How mutations reshaped a modelled antibody against PqqD

The target is coenzyme PQQ synthesis protein D (PqqD) from Microbacterium.

Target sequence: MGHSETQQWRIADAVAWTSNSDGIVALDLESETAHPTALLGTAAFIWDELDANGPIDTEHLLRNIAMAFEVGVDEIRADVIDLLATLRDGGLATTQVSTTVG

Starting antibody Fv, heavy chain then light chain, each numbered sequentially from its first residue: VH: QVQLVQSGAEVKKPGSSVKVSCKASGGTFRDRRVSWVRQAPGQGLEWMGWINRKSGSTNYAQKFQGRVIITADESSNTAYMELNSLKSEDTAVYYCAKGGGSGDPNVIDIGIGAFDIWGQGTMVTVSS VL: DIVLTQTPLSLPVSLGDQASISCRSSQSLENYRGIHPLHWYLQKPGQSPKLLIYKVSNRASGVPDRFSGSGSGTDFTLKISRVEAEDLGVYFCSQGFPFKPVTFGAGTKLELK

Computed backbone of the complex, before any changes:
Amino acid sequence: MGHSETQQWRIADAVAWTSNSDGIVALDLESETAHPTALLGTAAFIWDELDANGPIDTEHLLRNIAMAFEVGVDEIRADVIDLLATLRDGGLATTQVSTTVG
Amino acid sequence: QVQLVQSGAEVKKPGSSVKVSCKASGGTFRDRRVSWVRQAPGQGLEWMGWINRKSGSTNYAQKFQGRVIITADESSNTAYMELNSLKSEDTAVYYCAKGGGSGDPNVIDIGIGAFDIWGQGTMVTVSS
Amino acid sequence: DIVLTQTPLSLPVSLGDQASISCRSSQSLENYRGIHPLHWYLQKPGQSPKLLIYKVSNRASGVPDRFSGSGSGTDFTLKISRVEAEDLGVYFCSQGFPFKPVTFGAGTKLELK
């Protein structure tokens, strides 16, 4: 029996956002150079998943998105991981590590 | 404004392969996806697949699965489409296209499948 | 794959006519938050396709306001209020439902009577 570590995603603590019919506008309140970021379409869905279900591990998030869009996890993995990395680089999302027993 | 410039026309024999290039120039290319779409003479448009230029992920139309390879070289802003085991039915104009990304780093979307910039097309003729 | 059915396949017009082209999807294109990734292109003879309308009703840059799009769910329409000679060519609808293969309608040829 081994332990595994999983990466969990969540919205960063200092982020403010608002939503409308087109998507999300989010801002890192601690960044001196940040501009508001618009998250449109599928990016808005992923944001709403982080808001509702975060901290959430990557595979669980992928399954939720795949179910919602009626596609396979493998079809979306690279795009979703790239999006999450973009949000982290922009200070809008962050990761934490959790330990699970396999 | 970004332009997509494709390699020149090719004449190929059945059973061979073709590799078409698509180079972005004249601006900042921020779109993650490049798609390839072909059009046989007098026919409609047929999507072949896309590549996510940042991750290298691809998605191919089932019709081309196993025959098409789409790649990208981010350092040269160039995408490539290779089609193997060519048949006469593969005679077509091949287009690369990019999604309707705004170019604005403050707008994030995975893409909506709208192609706002297309290459000029590359005629590939497959004949014996 | 999502199938798009365009009608009519050929649309003869006189210059100055109104024109209407239909695109019907095999499944609802409504995405999260009510977005419909249904797009329209014009391909003039010898040219690459050119984006006219994206997300049902948004005109692409440089597209005249005589072009309009509408619809939701499975039924979409492109309208041209007064056809000009530069509008002749083949119109394609296309869908970009997230993570699914992009597909195109068979095209509608707008041509002079």

Every structure and every binding outcome here was computed by a model, not measured at the bench.

The first mutant combined heavy-chain R32T + N52W with light-chain R33S + F97D. In the starting design, the baseline, heavy-chain Arg32 (CDR-H1) hydrogen-bonded to the target's Thr86 and Asn52 (CDR-H2) to its Asp82. Light-chain Arg33 (CDR-L1) formed a salt bridge with Asp48, hydrogen-bonded to the backbone of Asn20, and packed on Gly23 and Ala44. Light-chain Phe97 (CDR-L3) had no steady contact. The predicted binding outcome, with the baseline as the point of comparison, was a large loss, so the baseline stayed as it was. The mutant could not be placed reliably on the target, so its new contacts are unknown. One plausible factor is that serine has no charge to offer Asp48.

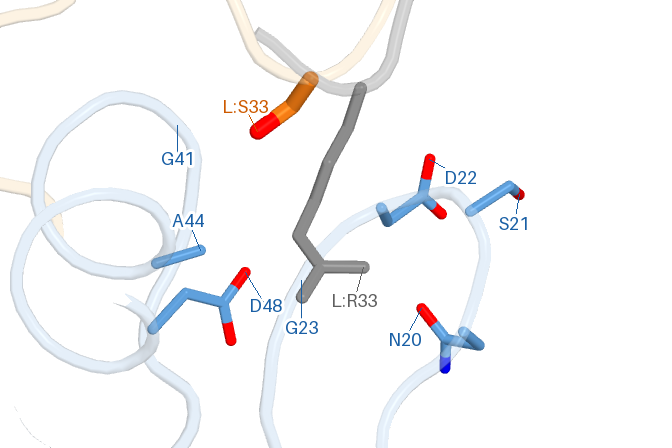
Light-chain R33S near target residues Asn20, Gly23, Ala44 and Asp48, with the old side chain in gray, the new one in orange, the target's residues in blue, and the mutant laid onto the baseline's pose. Each close-up shows one of several predicted models, with close polar atoms joined by dashes; only those that persist from model to model count as bonds in the text.

The second mutant carried heavy-chain R33D + I108L + D109F and light-chain Y32S. Heavy-chain Arg33 (CDR-H1) held a salt bridge with the target's Asp79. In CDR-H3, Ile108 packed on Thr37, Leu39 and Thr86 and made backbone hydrogen bonds with Ala38 and Leu40, while Asp109 packed on Leu40. Light-chain Tyr32 (CDR-L1) packed on Ala44 and Phe45 and hydrogen-bonded to Asp48. Under these mutations, the modelled affinity moved sharply downward, and none was kept. Again the model gave no trustworthy arrangement to inspect. R33D would set a negative charge near Asp79 where a positive one had been, which may have contributed.

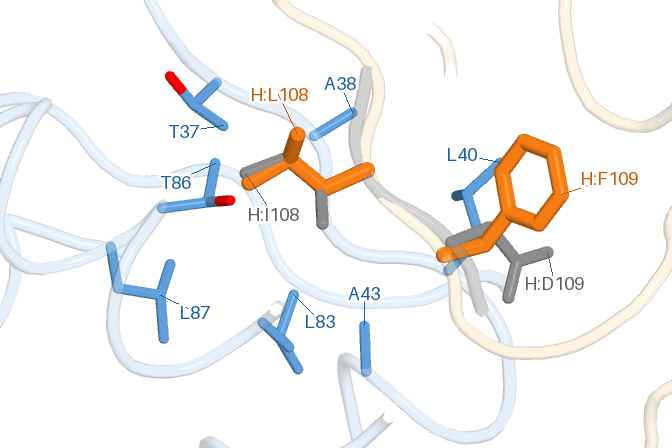
Heavy-chain I108L and D109F near target residues Thr37, Ala38, Leu40, Leu83 and Thr86.

Next came heavy-chain S55T + S57R with light-chain Y32D + R33W. Ser55 and Ser57, both in CDR-H2, had no steady contact with the target. Light-chain Tyr32 and Arg33 held the contacts already described, including those with Asp48. With these residues swapped in, the binder was expected to end up far weaker, and the baseline was unchanged. The new contacts could not be read with any confidence. The two light-chain mutations together would replace a positive charge with a negative one near Asp48, a likely source of repulsion.

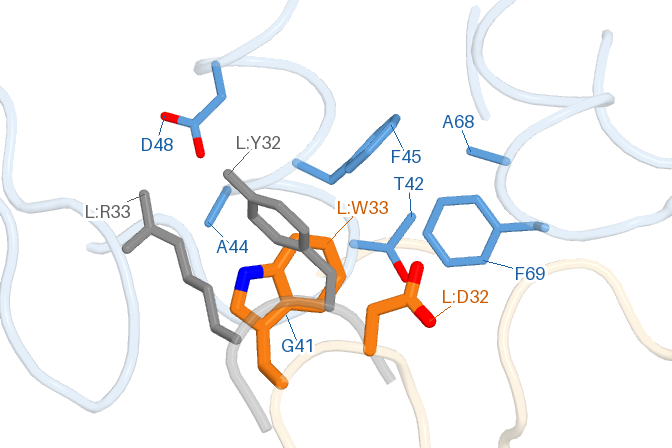
Light-chain Y32D and R33W near target residues Ala44, Phe45 and Asp48.

Another mutant paired heavy-chain R32L + N106A with light-chain I35Y. Arg32 hydrogen-bonded to Thr86, Asn106 (CDR-H3) made a backbone hydrogen bond with Ala38, and light-chain Ile35 (CDR-L1) only grazed Asp22 and Gly41. The computed verdict was neutral, and the baseline was retained. Leu32 made only slight contact with Thr86, Ala106 kept the backbone bond, and Tyr35 now packed on Leu40 and Gly41. The larger tyrosine may have made up for the lost arginine bond.

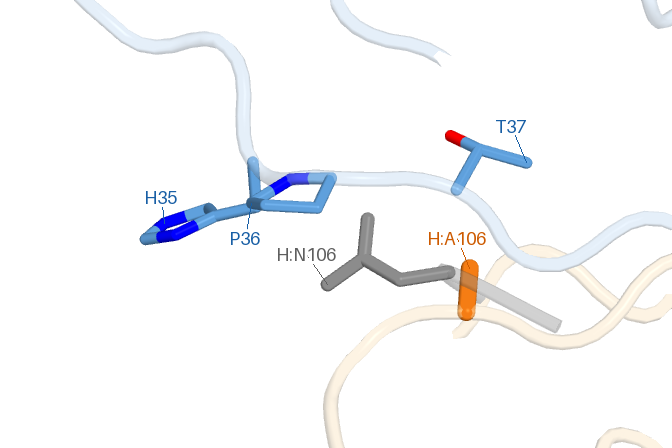
Heavy-chain N106A near target residues His35, Pro36 and Thr37.

Heavy-chain S55I + P105E followed. Neither Ser55 (CDR-H2) nor Pro105 (CDR-H3) had a steady contact. The mutant was predicted to engage the target far more tightly than the baseline did, and both mutations were carried forward. Ile55 packed on Ala85, Thr86 and Asp89, while Glu105 still touched nothing steadily. Elsewhere, heavy-chain Arg30 gained contacts with His35. The new greasy surface of Ile55 is the likelier contributor, although the two mutations were not separated.

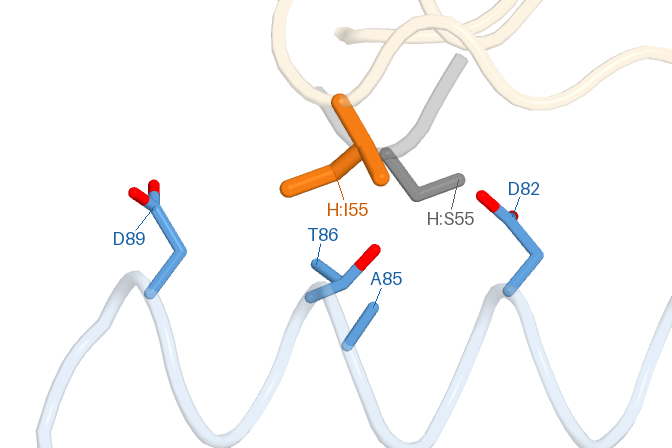
Heavy-chain S55I near target residues Asp82, Ala85, Thr86 and Asp89, with the old binder laid onto the new pose.

On this new baseline, a mutant combined heavy-chain R30Y + T58V + N59Y with light-chain I35N. Arg30 (CDR-H1) hydrogen-bonded to and packed on His35. In CDR-H2, Asn59 packed on Ala78 and Thr58 brushed against it. Light-chain Ile35 touched Gly41 lightly. Scored against the target, the mutant showed a large predicted loss in affinity, and the baseline stood. None of the three new heavy-chain residues made a steady contact, and Asn35 only skimmed Ser21 and Asp22. The loss of the His35 and Ala78 contacts probably mattered, but the share of each mutation is unknown.

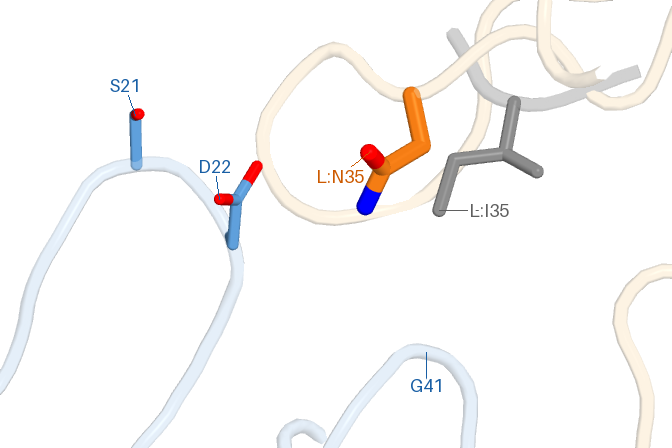
Light-chain I35N near target residues Ser21, Asp22 and Gly41.

Heavy-chain R32P + V107D was tried next. In this baseline Arg32 packed on Thr86 and formed a salt bridge with Asp89, and Val107 (CDR-H3) packed on Leu40. The predicted binding outcome, measured against the baseline, was a plain loss, and neither mutation was kept. Pro32 made no steady contact, while Asp107 still packed on Leu40. Proline cannot supply the positive charge that had paired with Asp89, which probably accounts for part of the drop.

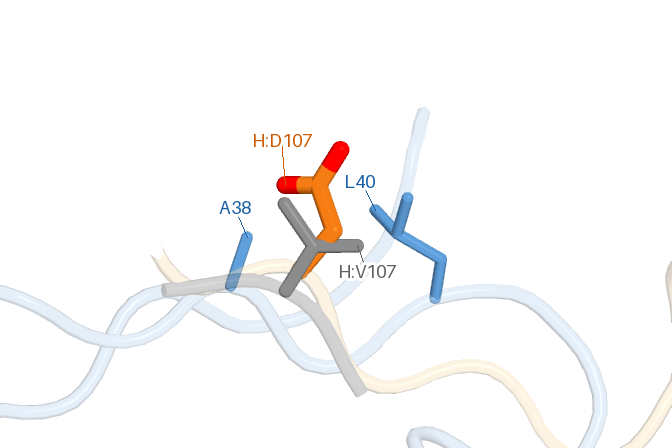
Heavy-chain V107D near target residues Ala38 and Leu40.

The following mutant had four heavy-chain mutations, R33K + I55T + S57R + N59I. Arg33 now formed salt bridges with both Asp79 and Asp82, Ile55 packed on Ala85, Thr86 and Asp89, Ser57 hydrogen-bonded to and packed on Asp82, and Asn59 packed on Ala78. Under this combination, the modelled affinity dropped steeply, so the baseline did not change. Lys33 kept only the Asp79 salt bridge, Thr55 and Arg57 made slight contacts with Asp82 and Ala78 respectively, and Ile59 made none that lasted. Threonine is smaller and more polar than isoleucine, which may explain the lost packing at position 55.

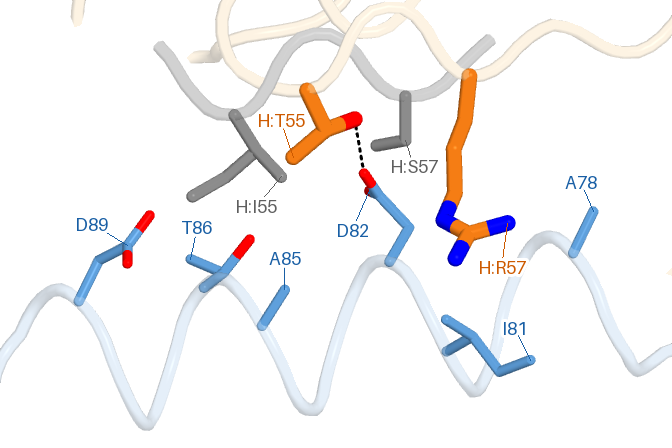
Heavy-chain I55T and S57R near target residues Ala78, Asp82, Ala85, Thr86 and Asp89.

Heavy-chain R30S + N106W came next. Arg30 held its contacts with His35, and Asn106 hydrogen-bonded to and packed on Thr37, with a backbone hydrogen bond to Ala38. With both swapped in, the binder was predicted to bind about as well as the baseline, which was left alone. Ser30 lost His35, but Trp106 packed on that same residue and kept the Ala38 backbone bond. The large aromatic ring may have compensated for the missing arginine.

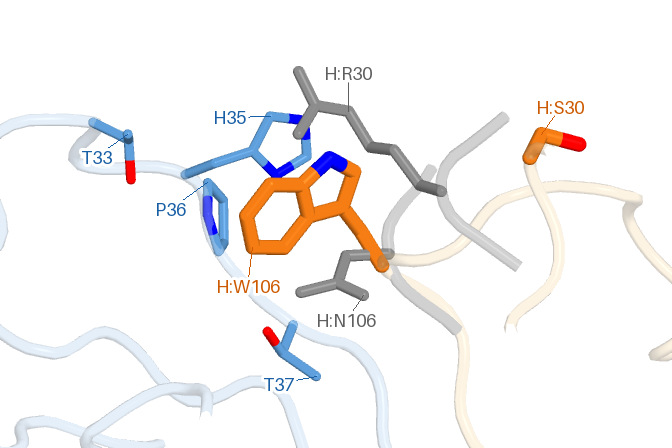
Heavy-chain R30S and N106W near target residues His35, Pro36 and Thr37.

A further mutant joined heavy-chain S57H + G103D + N106I to light-chain A60D. Ser57 contacted Asp82, and Asn106 contacted Thr37 and Ala38, as before. Gly103 (CDR-H3) and light-chain Ala60 (CDR-L2) had no steady contact. The computed verdict was a gain, and all four mutations were carried forward. His57 kept its hydrogen bond to Asp82 and also packed on Ile81. Ile106 packed on Thr37 and made backbone hydrogen bonds with Pro36 and Ala38. The two new aspartates touched nothing steadily. Histidine's larger side chain may have helped by covering more of the target, but its effect was not isolated.

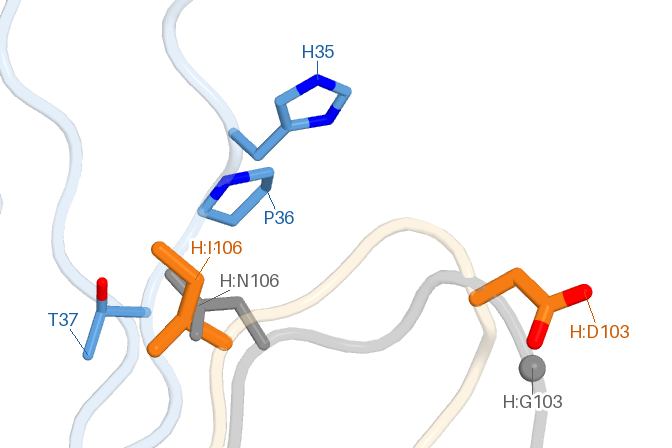
Heavy-chain G103D and N106I near target residues His35, Pro36 and Thr37.

From that baseline, heavy-chain N52K + K54H was combined with light-chain R33S + I35H. Asn52 hydrogen-bonded to Asp82 and Thr86, and Lys54 (CDR-H2) formed a salt bridge with Asp89. Light-chain Arg33 hydrogen-bonded to the backbone of Asn20, and Ile35 lightly touched Gly41. The mutant was predicted to engage the target far less tightly than the baseline did, and it was set aside. No dependable contacts emerged from the model. Serine is much shorter than arginine and may not reach Asn20, though any of the four mutations could be at fault.

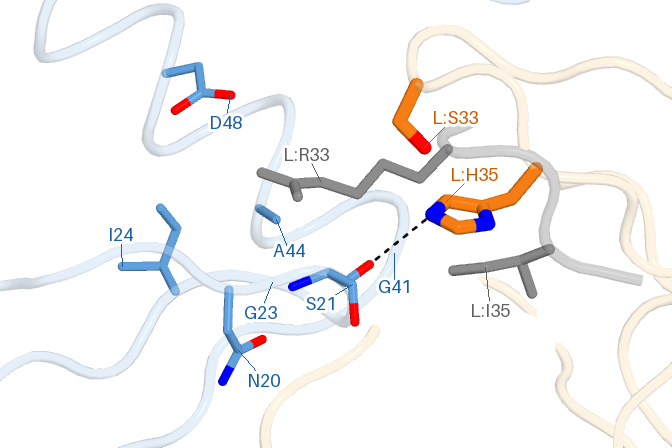
Light-chain R33S and I35H near target residues Asn20, Gly23, Gly41 and Asp48.

The next mutant was heavy-chain K54F + I110L + I112E. Lys54 kept its salt bridge with Asp89. In CDR-H3, Ile110 packed on Thr42, Ala43, Asp79 and Leu83 and made backbone hydrogen bonds with Leu40 and Thr42, while Ile112 packed on Leu40. Scored against the target, the mutant showed a predicted gain in affinity, and all three mutations joined the baseline. Phe54 only grazed Asp89, and Leu110 kept its packing on Thr42, Asp79 and Leu83. Glu112 packed on Gly41 and hydrogen-bonded to Thr42, including its backbone. These new polar contacts may have outweighed the lost lysine salt bridge.

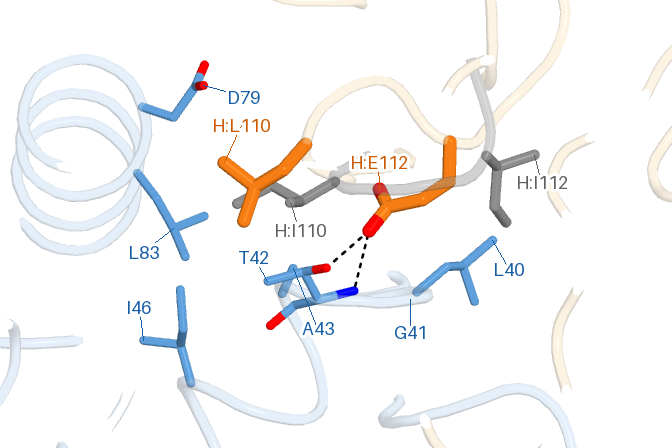
Heavy-chain I110L and I112E near target residues Leu40, Gly41, Thr42, Asp79 and Leu83.

Heavy-chain R33I + I106P was then tested with light-chain Y32F. Arg33 bridged Asp79 and Asp82, Ile106 packed on Thr37 with a backbone bond to Ala38, and light-chain Tyr32 packed on Ala44 and Phe45. The predicted binding outcome, relative to the baseline, was a large loss, and nothing was kept. Ile33 made no steady contact. Pro106 packed on His35 and retained the Ala38 bond, and Phe32 still packed on Phe45. An uncharged isoleucine cannot pair with the two aspartates, which is the clearest candidate for the drop.

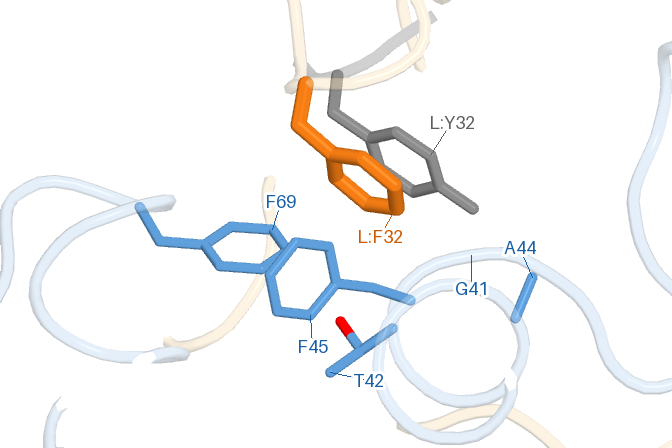
Light-chain Y32F near target residues Ala44 and Phe45.

Heavy-chain R32V was paired with light-chain F99I. Arg32 formed a salt bridge with Asp82 and packed on Thr86. Light-chain Phe99 (CDR-L3) packed on Thr42, Ile65, Phe69, Ile76, Asp79 and Val80. Under this pair, the modelled affinity fell a long way, and the baseline held. Val32 still packed on Thr86, but Ile99 kept only Ile76 and Asp79. Heavy-chain Arg33 also lost its salt bridges, so the smaller isoleucine is at most part of the explanation.

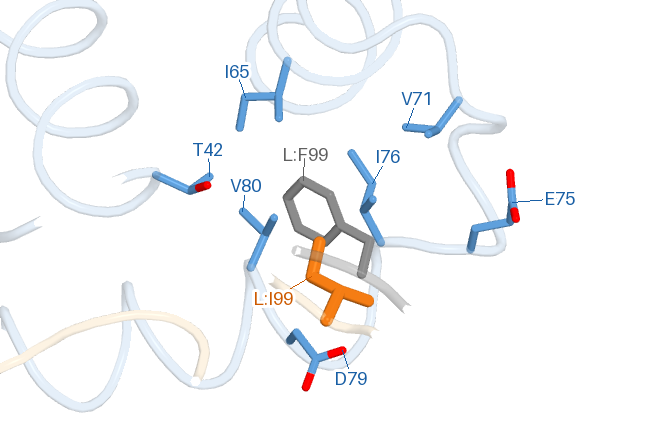
Light-chain F99I near target residues Thr42, Ile65, Ile76, Asp79 and Val80.

The same light-chain mutation, F99I, then appeared with heavy-chain D104L. Asp104 (CDR-H3) merely grazed His35, whereas Phe99 had its broad set of contacts. With the two swapped in, the binder was expected to be far weaker, so the baseline remained. Leu104 made slight contact with Pro36, and Ile99 packed only on Phe69 and Val71. Isoleucine is smaller than phenylalanine and lacks its flat ring, so it probably fills this greasy patch less well.

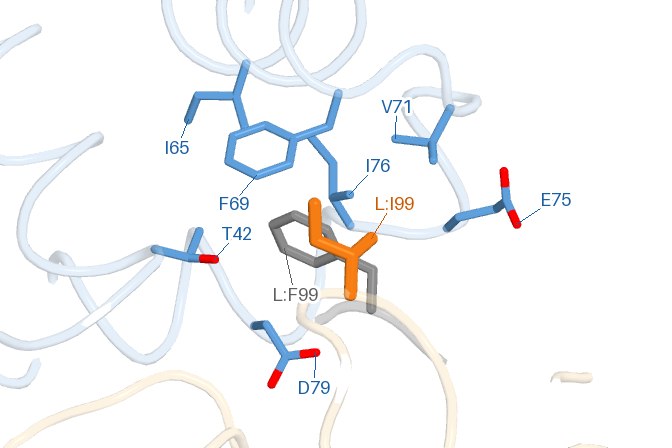
Light-chain F99I near target residues Thr42, Ile65, Phe69, Val71 and Ile76.

Heavy-chain H57R + I108V + D109M was joined to light-chain F99L. His57 hydrogen-bonded to Asp82, Ile108 packed on Thr37 and Leu39 with backbone bonds to Ala38 and Leu40, Asp109 packed on Leu40, and Phe99 was as before. The computed verdict was a large loss, and no mutation was adopted. The model settled on no reliable placement, so the contacts cannot explain the result. Leucine, like isoleucine, lacks the aromatic ring of Phe99, which may have played a part.

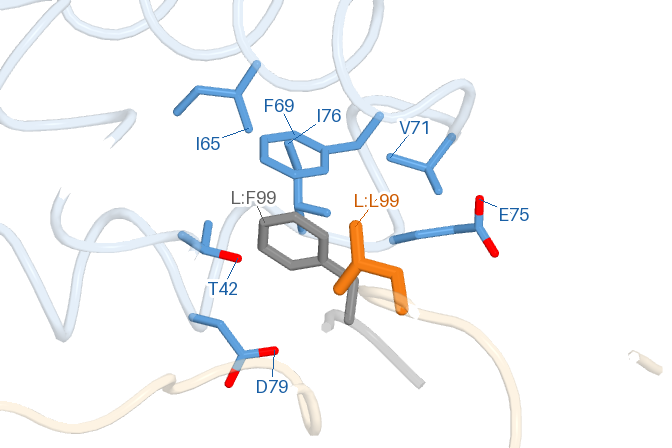
Light-chain F99L near target residues Thr42, Ile65, Phe69, Ile76 and Asp79.

Heavy-chain V107I + E112N was the last mutant. Val107 packed on Leu40, and Glu112 packed on Gly41 and hydrogen-bonded to Thr42. The mutant was predicted to engage the target far less tightly than the baseline did, and the baseline was left intact. Ile107 still packed on Leu40, but Asn112 made no steady contact. Asparagine is shorter than glutamate and may not reach Thr42, though the pair was never split.

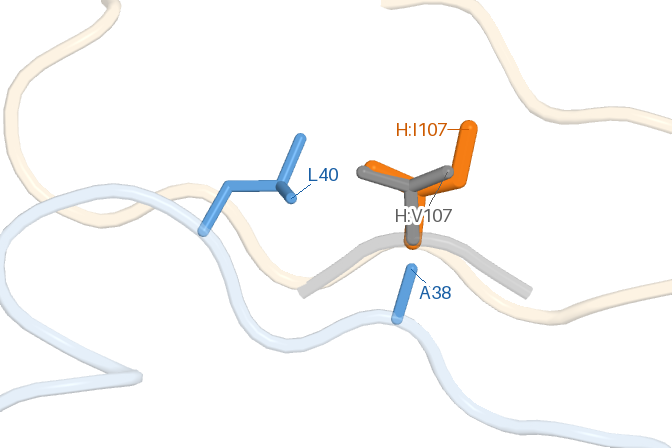
Heavy-chain V107I near target residues Ala38 and Leu40.

The overall best was therefore the baseline that had taken up K54F + I110L + I112E on top of the two earlier sets of accepted mutations. Its predicted binding was far better than that of the starting design.

Final design, heavy chain then light chain: VH: QVQLVQSGAEVKKPGSSVKVSCKASGGTFRDRRVSWVRQAPGQGLEWMGWINRFIGHTNYAQKFQGRVIITADESSNTAYMELNSLKSEDTAVYYCAKGGGSDDEIVIDLGEGAFDIWGQGTMVTVSS VL: DIVLTQTPLSLPVSLGDQASISCRSSQSLENYRGIHPLHWYLQKPGQSPKLLIYKVSNRDSGVPDRFSGSGSGTDFTLKISRVEAEDLGVYFCSQGFPFKPVTFGAGTKLELK

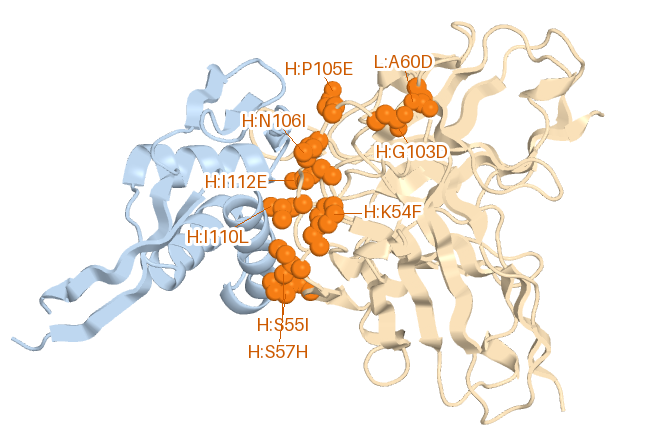
The whole final complex, with the target in pale blue, the binder in pale orange, and the side chains that differ from the start shown as orange spheres.

Taken together, the predictions favor a binder that meets this target's acidic helix with positive charge. Heavy-chain Arg33 faces Asp79 and Asp82, and every mutant that replaced it, with aspartate, lysine or isoleucine, was predicted to be far weaker, always with other changes present. Arg32 looks useful but less strict, since leucine was tolerated in the starting design. Nearby, position 55 favors a greasy isoleucine against Ala85, and position 57 favors histidine beside Asp82, while arginine there appeared only in losing mutants.

In CDR-H3, the predictions favor keeping Ile108 against Thr37 and Leu39, a greasy residue at 110, and glutamate at 112 near Thr42. Position 106 is more forgiving: alanine and tryptophan came through without a predicted change, and isoleucine was part of a gain.

On the light chain, the predictions favor phenylalanine at 99, filling the greasy patch around Ile65, Phe69 and Ile76, with Arg33 near Asn20 and Asp48 and Tyr32 against Ala44 and Phe45. What to avoid is negative charge facing the target's aspartates, and smaller, non-aromatic replacements for Phe99. Most of these mutations were tested in groups, so each lesson is a strong hint at best, and single mutations would be the way to check it.